Mutations in a minibinder against a Deinococcus GSKIP domain-containing protein

The target is a GSKIP domain-containing protein from Deinococcus, possibly just one domain of the full protein. The site is mostly helical, with an adjoining loop, and mixes hydrophobic side chains with polar and charged ones.

Target sequence: MAQLIPRYYAVNMNTARHFSDTRTEEGRVRFLLSDRCVQLVAEGPGWQHCSEHGSLHEATQLLAFLPQVPQQLYEESLHDLQRRLALERAA

Starting minibinder, 76 residues: SPYPLKKFYEEFKEGLEGSPEIAKKAVNRLIKALRLSVETPEIAKNAIKVIDYFIKEFPNYKEDLEKLKEEVKKFL

The predicted pose of the binder on its target:
């Protein structure tokens, strides 16, 4: 149910850029940036989630509430996101 | 369109009421997410609104959330 996204404005995955892309044996979490929004795409065996947000911090907050995301995948996702944010600041 | 904040809070509340282990995990995850994302006074003000809402709706986690609120206030 939370996996359904209103199709009012479809994001073109071919033009979105990966800000963070974490993969473990338990699944995958991606933060995608496009011209208009941040997309959170999370998936694993038997589950998936896709949502759009006005900011990276909103997407990061939503990730915290996805109970289907195993703890190791969540922690690695947050670590990868933190590393990418540090690189953005150093640039 | 972006995921609505009201729906976000409703899903969090349902998770907390459905399982104590899931609720504790989600609160700990929220604390980490807010620490990562709070960088400016503007983001800090919005985070405090989120924290205050969760303190009101989930008083069992008030102590942990008050600690986070004090950390976030340092960015004001």
């Amino acid at each position: 149910m939370a996996q359904l996204i209103p199709r009012y404005y479809a994001v073109n995955m071919n033009t979105a850029r990966h800000f963070s892309d974490t993969r473990t044996e338990e699944g995958r979490v991606r933060f995608l940036l496009s011209d208009r929004c941040v997309q959170l795409v999370a998936e694993g065996p038997g589950w998936q989630h896709c949502s759009e947000h006005g900011s990276l911090h909103e997407a990061t907050q939503l990730l915290a509430f996805l109970p289907q995301v195993p703890q190791q995948l969540y922690e690695e996702s947050l670590h990868d996101l933190q590393r990418r944010l540090a690189l953005e600041r150093a640039a | 369109s972006p995921y609505p904040l009201k729906k976000f809070y409703e899903e969090f509340k349902e998770g907390l009421e459905g399982s104590p282990e899931i609720a504790k995990k989600a609160v700990n995850r929220l604390i980490k997410a807010l620490r990562l994302s709070v960088e400016t006074p503007e983001i800090a003000k919005n985070a405090i609104k989120v924290i205050d809402y969760f303190i009101k709706e989930f008083p069992n986690y008030k102590e942990d959330l008050e600690k986070l609120k004090e950390e976030v206030k340092k960015f004001l």

On the target, one helix presents His57, Thr60, Gln61, Leu62, Ala64 and Phe65. A loop from Leu66 to Pro70 then leads into a helical stretch running from Gln71 to Arg89. The binder faces this surface with three helices.

All structures and outcomes here reflect how a structure prediction model sees the interface, and none is a lab measurement. Each design is compared with the working design, the highest-ranked sequence up to that point.

1. F8V+F12I+L36Q changes three hydrophobic binder residues. Phe8 rests against target Gln61, Leu62 and Phe65, Phe12 against Phe65, and Leu36 against Leu81, Gln82 and Leu85. The design ranks far lower, and the model cannot place it reliably. Shrinking two aromatics while making a leucine polar probably removes too much hydrophobic surface, though the effects cannot be separated.

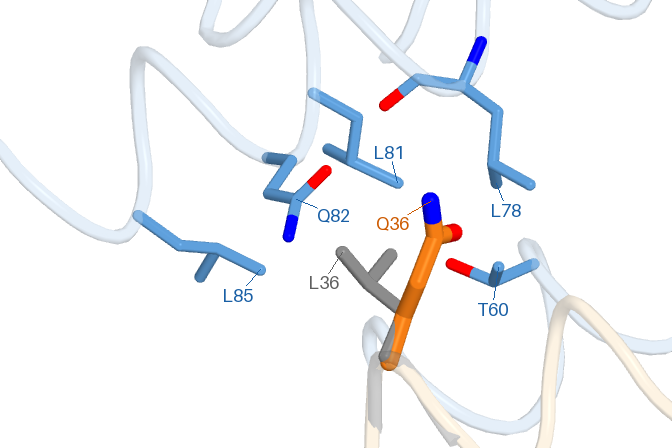
L36Q, overlaid on the earlier design's pose near target Leu81, Gln82 and Leu85, with the old side chain gray, the new one orange and target residues blue. These views use one predicted model apiece and draw its polar contacts as dashes; the text goes by what most predictions agree on, which may be fewer bonds.

2. F8L+F12M+V50K replaces the same two aromatics around target Phe65, along with Val50 in binder helix 3, which grazes target Gln61. This is predicted to weaken binding greatly. No dependable pose emerges. Leucine and methionine remain hydrophobic but lack flat rings, and lysine may put a charge in a sheltered spot, so either change could contribute.

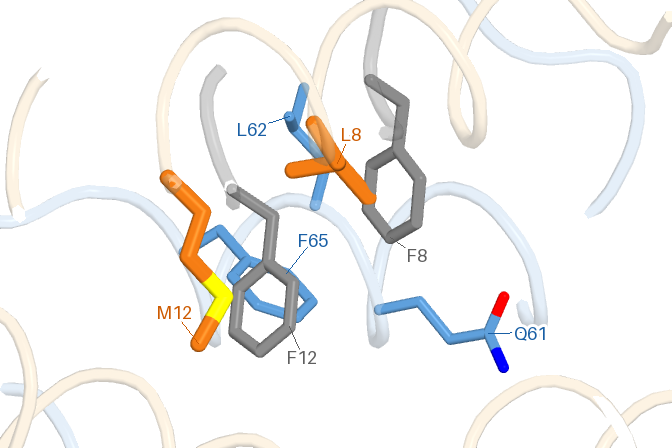
F8L and F12M beside target Gln61, Leu62 and Phe65.

3. F8Y+A26F+R29V alters binder Phe8 and Ala26, both touching target Phe65, and Arg29 in helix 2. The arginine lies against target Ala64 and Tyr74 and hydrogen bonds to Gln71 and the Val69 backbone, while its own backbone bonds to Tyr74. The modelled interaction gets much weaker, leaving the placement uncertain. Valine cannot make side-chain hydrogen bonds, and a ring at position 26 may crowd the target.

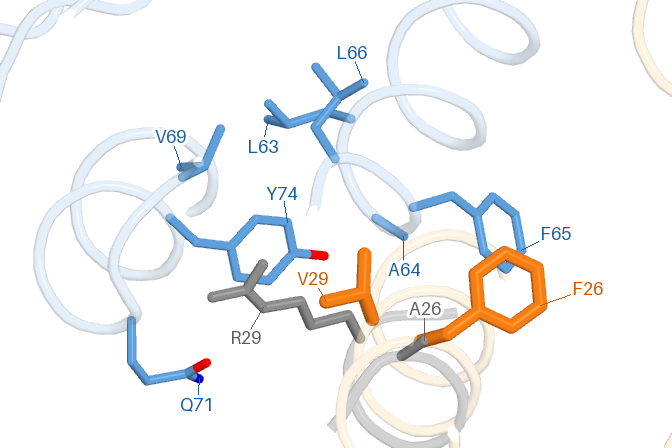
R29V and A26F, superimposed on the earlier pose, with target Ala64, Phe65, Gln71 and Tyr74.

4. R29L+A33Q+V50S exchanges that arginine for leucine and puts polar groups at binder Ala33, which meets target Thr60, and Val50, at the fringe of target Gln61. The combination is computed to be highly unfavorable. There are no trustworthy new contacts to inspect, but glutamine may be too long for the alanine's space, and leucine offers target Gln71 no polar partner.

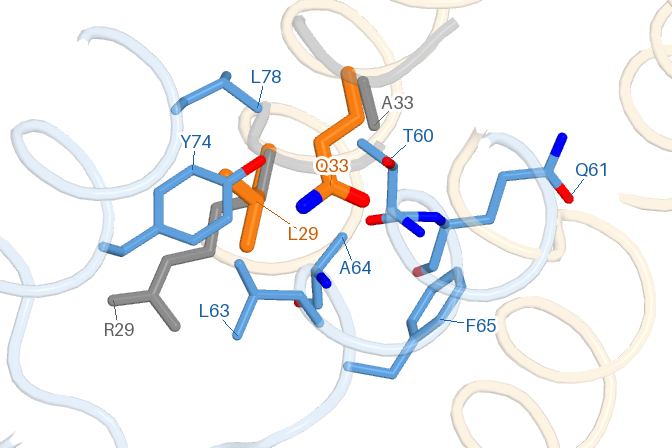
R29L and A33Q, laid over the earlier pose, with target Thr60, Gln61, Ala64 and Tyr74.

5. S1G+R29N changes the binder's first residue, which has no consistent target contact, and shortens the arginine that reaches target Val69 and Gln71. The design ranks lower and has no well-defined pose. Position 29 is the likelier cause, since it is the one that sits in the interface.

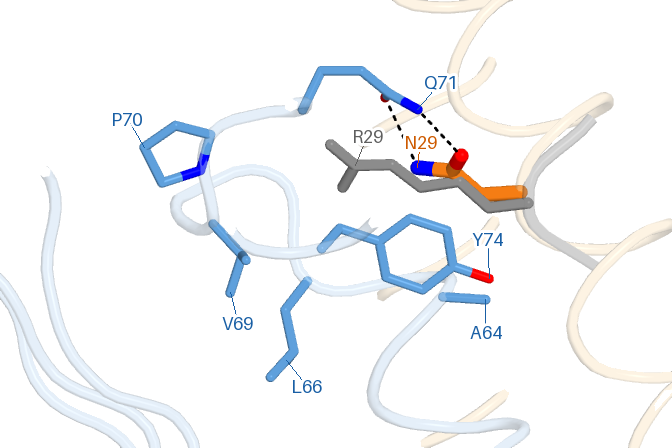
R29N among target Ala64, Val69, Gln71 and Tyr74.

6. E11D+R29K+L36F keeps each binder residue's broad chemical class. Glu11 has no regular target partner, Arg29 bonds to target Val69 and Gln71, and Leu36 lies along target Leu81, Gln82 and Leu85. Predicted binding weakens sharply, and the binder's position is unresolved. Lysine keeps the charge without arginine's hydrogen-bonding geometry, and phenylalanine may fit the leucine's space poorly.

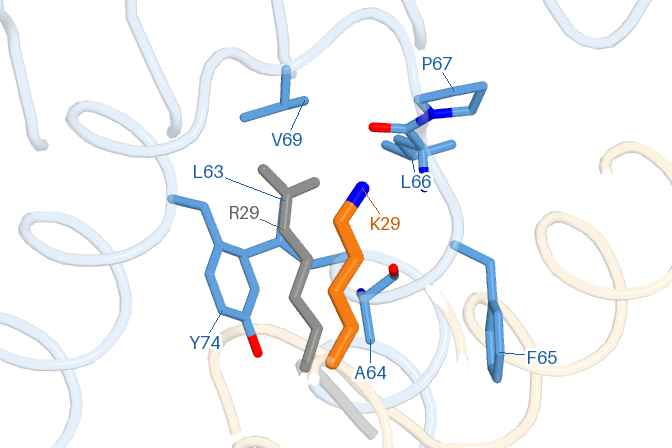
R29K, placed on the earlier design's pose, near target Ala64, Val69 and Tyr74.

7. R29N now comes alone, replacing the binder arginine that spans target Ala64, Val69, Gln71 and Tyr74. The mutation is computed to be unfavorable, again without a reliable pose. It could therefore account for the drop in design 5 without S1G. In this background, the shorter, neutral amide presumably cannot make up for the arginine's reach.

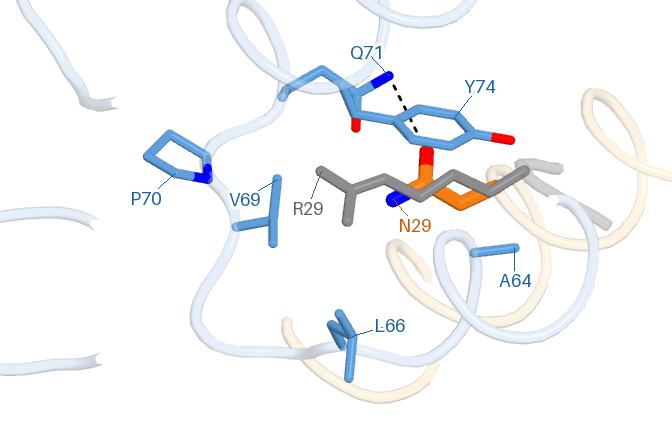
R29N with target Ala64, Leu66, Val69, Pro70, Gln71 and Tyr74.

8. F8Y+L34I adds a hydroxyl to the binder ring beside target Gln61, Leu62 and Phe65, and reshapes Leu34 in helix 2, which touches target Gln61. The design ranks higher and becomes the working design. Tyr8 meets target Ser51, His53 and Leu62, while Ile34 stays on Gln61. Binder Pro4 also gains target Glu58, and Leu5 gains Gln61 and Phe65. Helix 1 seems to settle more fully onto the target, although neither mutation can be credited alone.

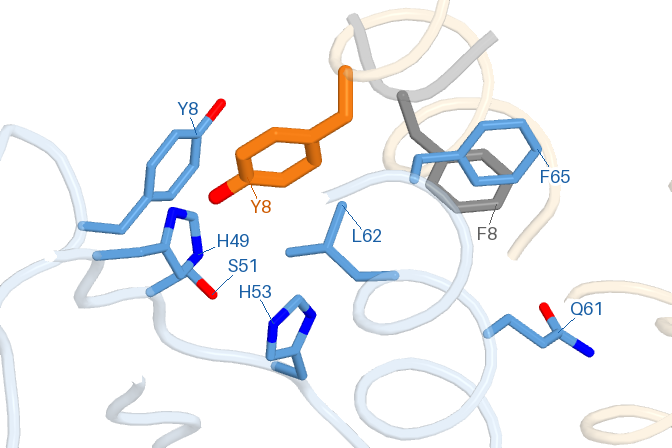
F8Y near target Ser51, His53, Gln61, Leu62 and Phe65.

9. F12L+R29F takes the ring from binder position 12, now against target Leu66 and Pro67, and puts one in place of the arginine bonded to target Val69 and Gln71. The modelled interaction gets far weaker, with no convincing arrangement of the complex. A rigid, nonpolar ring plausibly suits the polar groups around position 29 badly, though F12L may contribute.

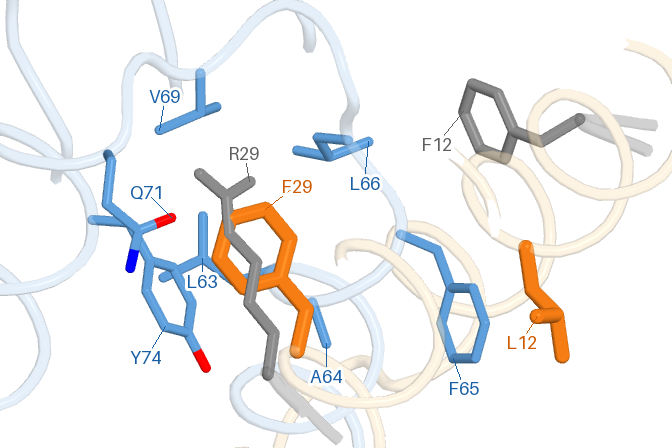
R29F and F12L, overlaid on the earlier pose, with target Phe65, Leu66, Gln71 and Tyr74.

10. K32F replaces a lysine in binder helix 2 that forms a salt bridge with target Glu75 and leans on Leu78. This single mutation is predicted to weaken binding substantially. The model finds no secure pose. Phenylalanine could in principle cover the leucine, but it cannot pair with glutamate, which suggests that the charge matters here.

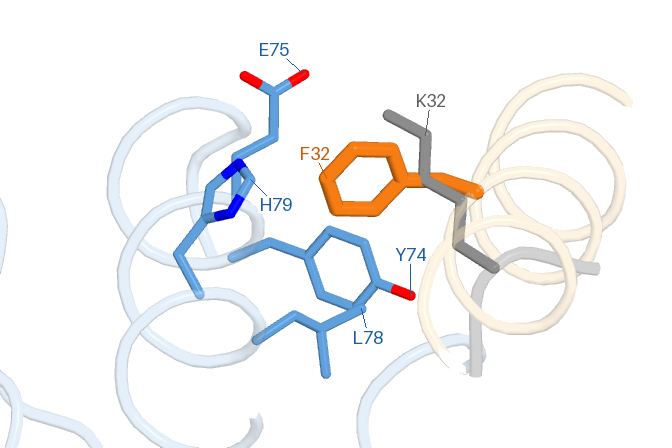
K32F beside target Tyr74, Glu75, Leu78 and His79.

11. S1K+I34V adds a lysine at the binder's N terminus, which makes no lasting target contact, and trims a carbon from Ile34, next to target Gln61. The design ranks much lower and cannot be docked with confidence. Valine may leave a packing gap, but the contacts do not explain so large a drop.

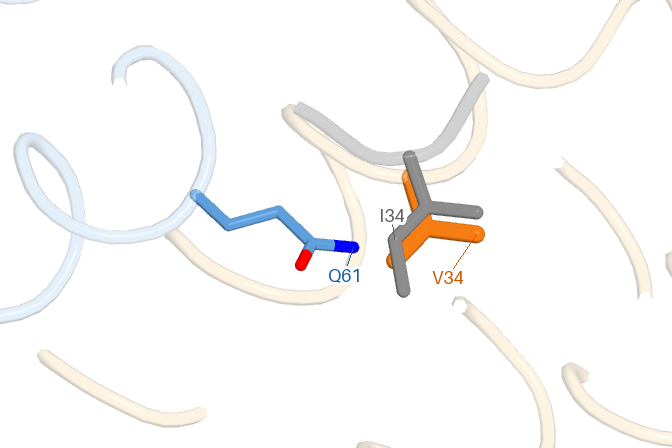
I34V next to target Gln61.

12. L30W+A33H enlarges two residues in binder helix 2. Leu30 touches target Gln61 and Phe65, and Ala33 touches Thr60 and Gln61. The pair is computed to be unfavorable. Both new residues keep those partners, and Trp30 hydrogen bonds to target Gln61 and His33 to target His57. However, binder Tyr9, Ile34 and Leu36 lose contact with target Phe65, Gln61 and Leu78, respectively. The added bulk probably wedges the surfaces apart, costing more than the new bonds return.

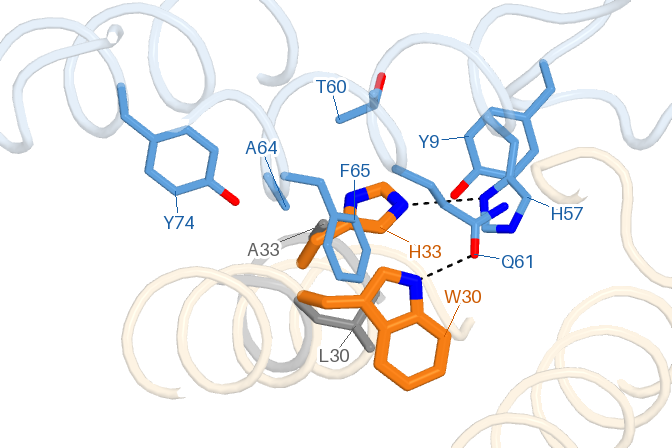
A33H and L30W with target His57, Thr60, Gln61 and Phe65.

13. K25E+F54A reverses the charge of binder Lys25, which only brushes target Gln71, and removes the helix 3 ring resting on target Phe65. Modelled binding becomes much weaker, and no clear pose remains. Losing Phe54 may open a cavity beside target Phe65, while glutamate would be a poor neighbor for backbone carbonyls in the target loop.

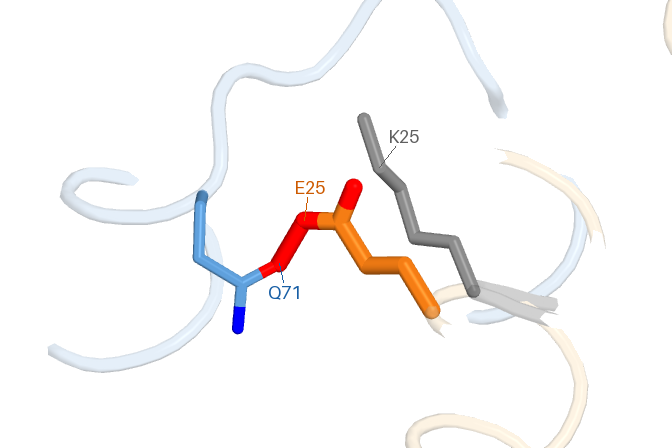
K25E near target Gln71.

14. I34K puts a charged side chain where binder Ile34 sits against target Gln61. It ranks far below the working design, with its placement in doubt. Although glutamine is polar, the binder position facing it seems to need hydrophobic bulk, perhaps partly to support the binder's own fold.

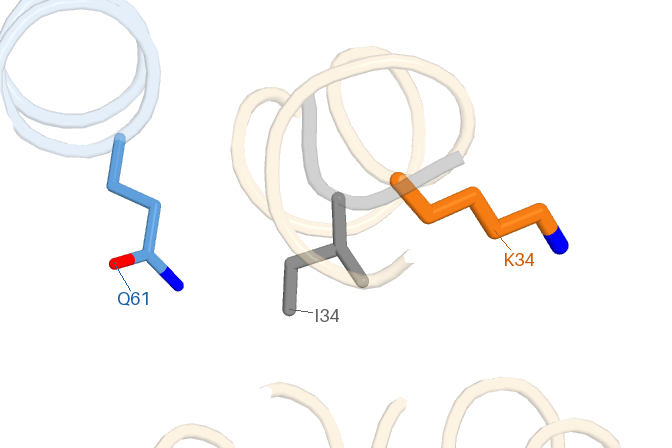
I34K alongside target Gln61.

15. K25F+E39A removes two binder charges: Lys25, at the edge of target Gln71, and the loop residue Glu39, which lies against target Arg89 in a salt bridge. The result is computed to be strongly unfavorable and gives no credible pose. Losing the salt bridge is a reasonable explanation, but the lysine replacement may matter too.

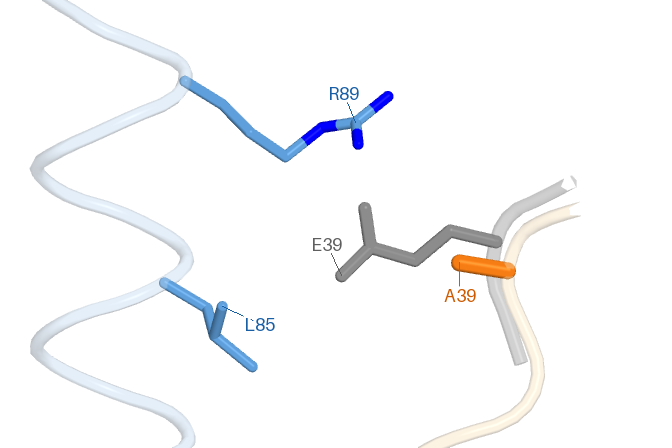
E39A with target Leu85 and Arg89.

16. A33L enlarges the binder alanine facing target Thr60 and Gln61. It is predicted to weaken binding by a wide margin, and the model settles on no firm placement. Together with the glutamine and histidine designs, this suggests that the helices approach too closely here for a large side chain.

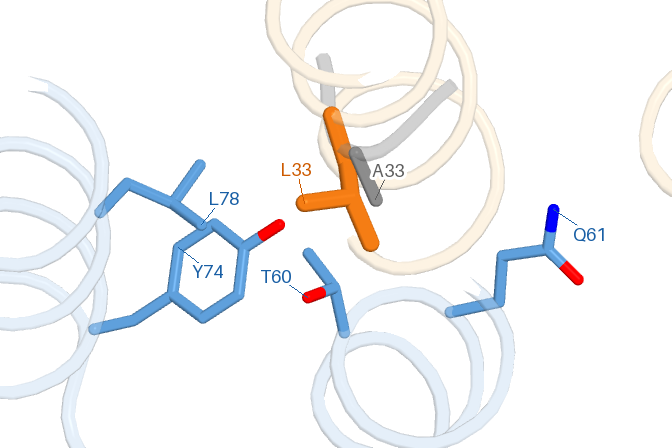
A33L, superimposed on the earlier pose, among target Thr60, Gln61, Tyr74 and Leu78.

17. S37L swaps a small polar residue near the end of binder helix 2, touching target His57, for a larger hydrophobic one. The modelled interaction gets stronger, and the mutation joins the working design. Leu37 keeps His57 and also reaches target Leu56, Thr60 and Leu85, while binder Ala33 loses target Gln61. Leucine likely fills a partly hydrophobic recess that serine leaves open.

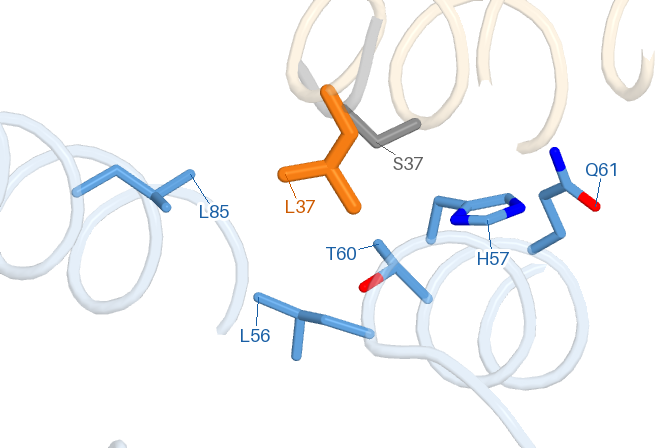
S37L among target Leu56, His57, Thr60 and Leu85.

18. A26Q lengthens the binder alanine lying against target Phe65. The design ranks lower. Gln26 still touches Phe65 but gains no new partner, and binder Tyr8 loses target Ser51. Fitting a longer polar group beside the ring, with no hydrogen bond to the target in return, may be the cost.

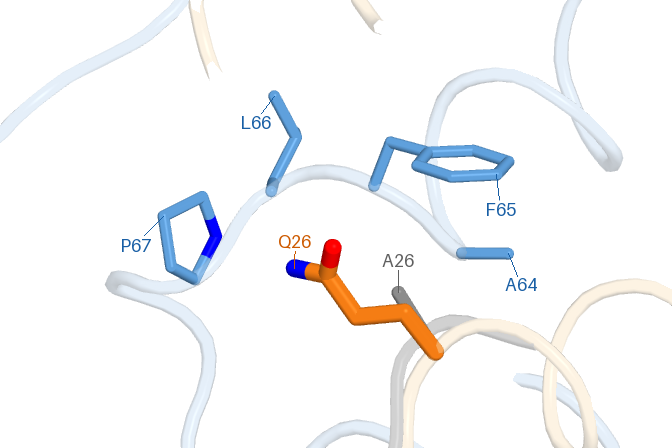
A26Q beside target Ala64, Phe65, Leu66 and Pro67.

19. F12N+L16F+R29N changes binder Phe12, which touches target Pro67, its helix 1 neighbor Leu16, which has no stable target contact, and Arg29, which engages target Ala64, Val69, Gln71 and Tyr74. The combination is predicted to strengthen binding greatly and is carried forward. Asn12 has no steady partner, but Phe16 reaches target Phe65. Asn29 gives up Val69 while keeping the Ala64 and Tyr74 packing and the hydrogen bonds to Gln71 and Tyr74. Binder Tyr8 gains target Phe65 and Leu66, and Ile22 gains Pro67, while Tyr8, Ile34 and Leu36 release target Ser51, Gln61 and Leu85, respectively. Moving the ring from position 12 to 16 may seat the binder in a way that suits the shorter asparagine. No mutation is isolated here, but the contrast with design 7 shows that one unfavorable alone can belong to a favorable set.

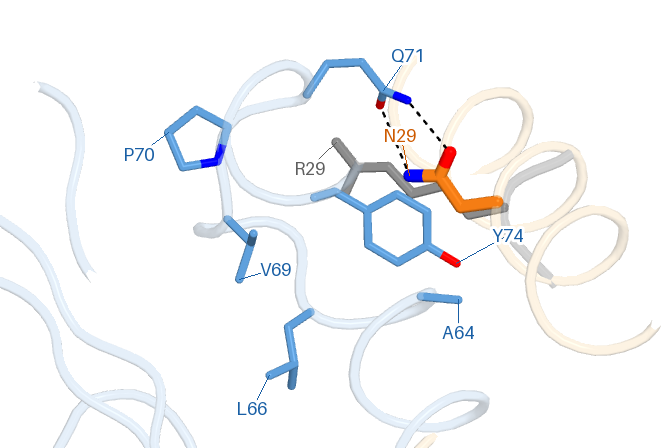
R29N near target Ala64, Val69, Gln71 and Tyr74.

Design 19 is the best overall and ranks far above the start. It carries F8Y+F12N+L16F+R29N+L34I+S37L, and its interface is predicted with confidence.

Final sequence: SPYPLKKYYEENKEGFEGSPEIAKKAVNNLIKAIRLLVETPEIAKNAIKVIDYFIKEFPNYKEDLEKLKEEVKKFL

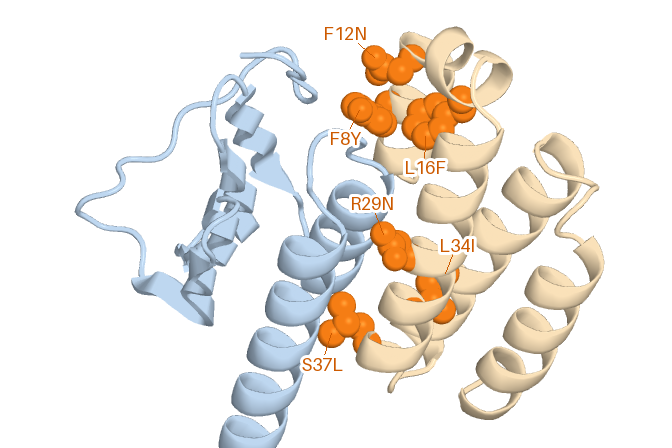
The whole final complex, with the target pale blue, the binder pale orange and side chains that differ from the start as orange spheres.

The predictions favor a binder that encloses target Phe65 in aromatic and aliphatic side chains. Here these are binder Leu5, Tyr8, Tyr9, Phe16, Ala26, Leu30, Phe54 and Phe58, and a ring at position 12 is dispensable in that arrangement. Along binder helix 2, they favor matching size to the available space: alanine at 26 and 33, isoleucine over lysine at 34, and leucine at 37 to reach target Leu56, His57 and Thr60. Binder Leu36 extends the packing to target Leu78 and Gln82.

Around this hydrophobic center, the favored designs supply complementary polar groups. Binder Lys32 pairs with target Glu75, and Glu39 with target Arg89. Position 29 offers a hydrogen bond to target Gln71, through arginine or, in the final background, asparagine. In the final model, binder Lys25 also bonds to the target backbone at Pro67 and Val69, and Asn46 to target Gln61.

The clearest things to avoid, each computed to be unfavorable on its own, are leucine at binder position 33, glutamine at 26, lysine at 34 and phenylalanine at 32. Nonpolar residues at 29 and the loss of Phe54 or Glu39 also appear disfavored, though that evidence comes only from combined mutations.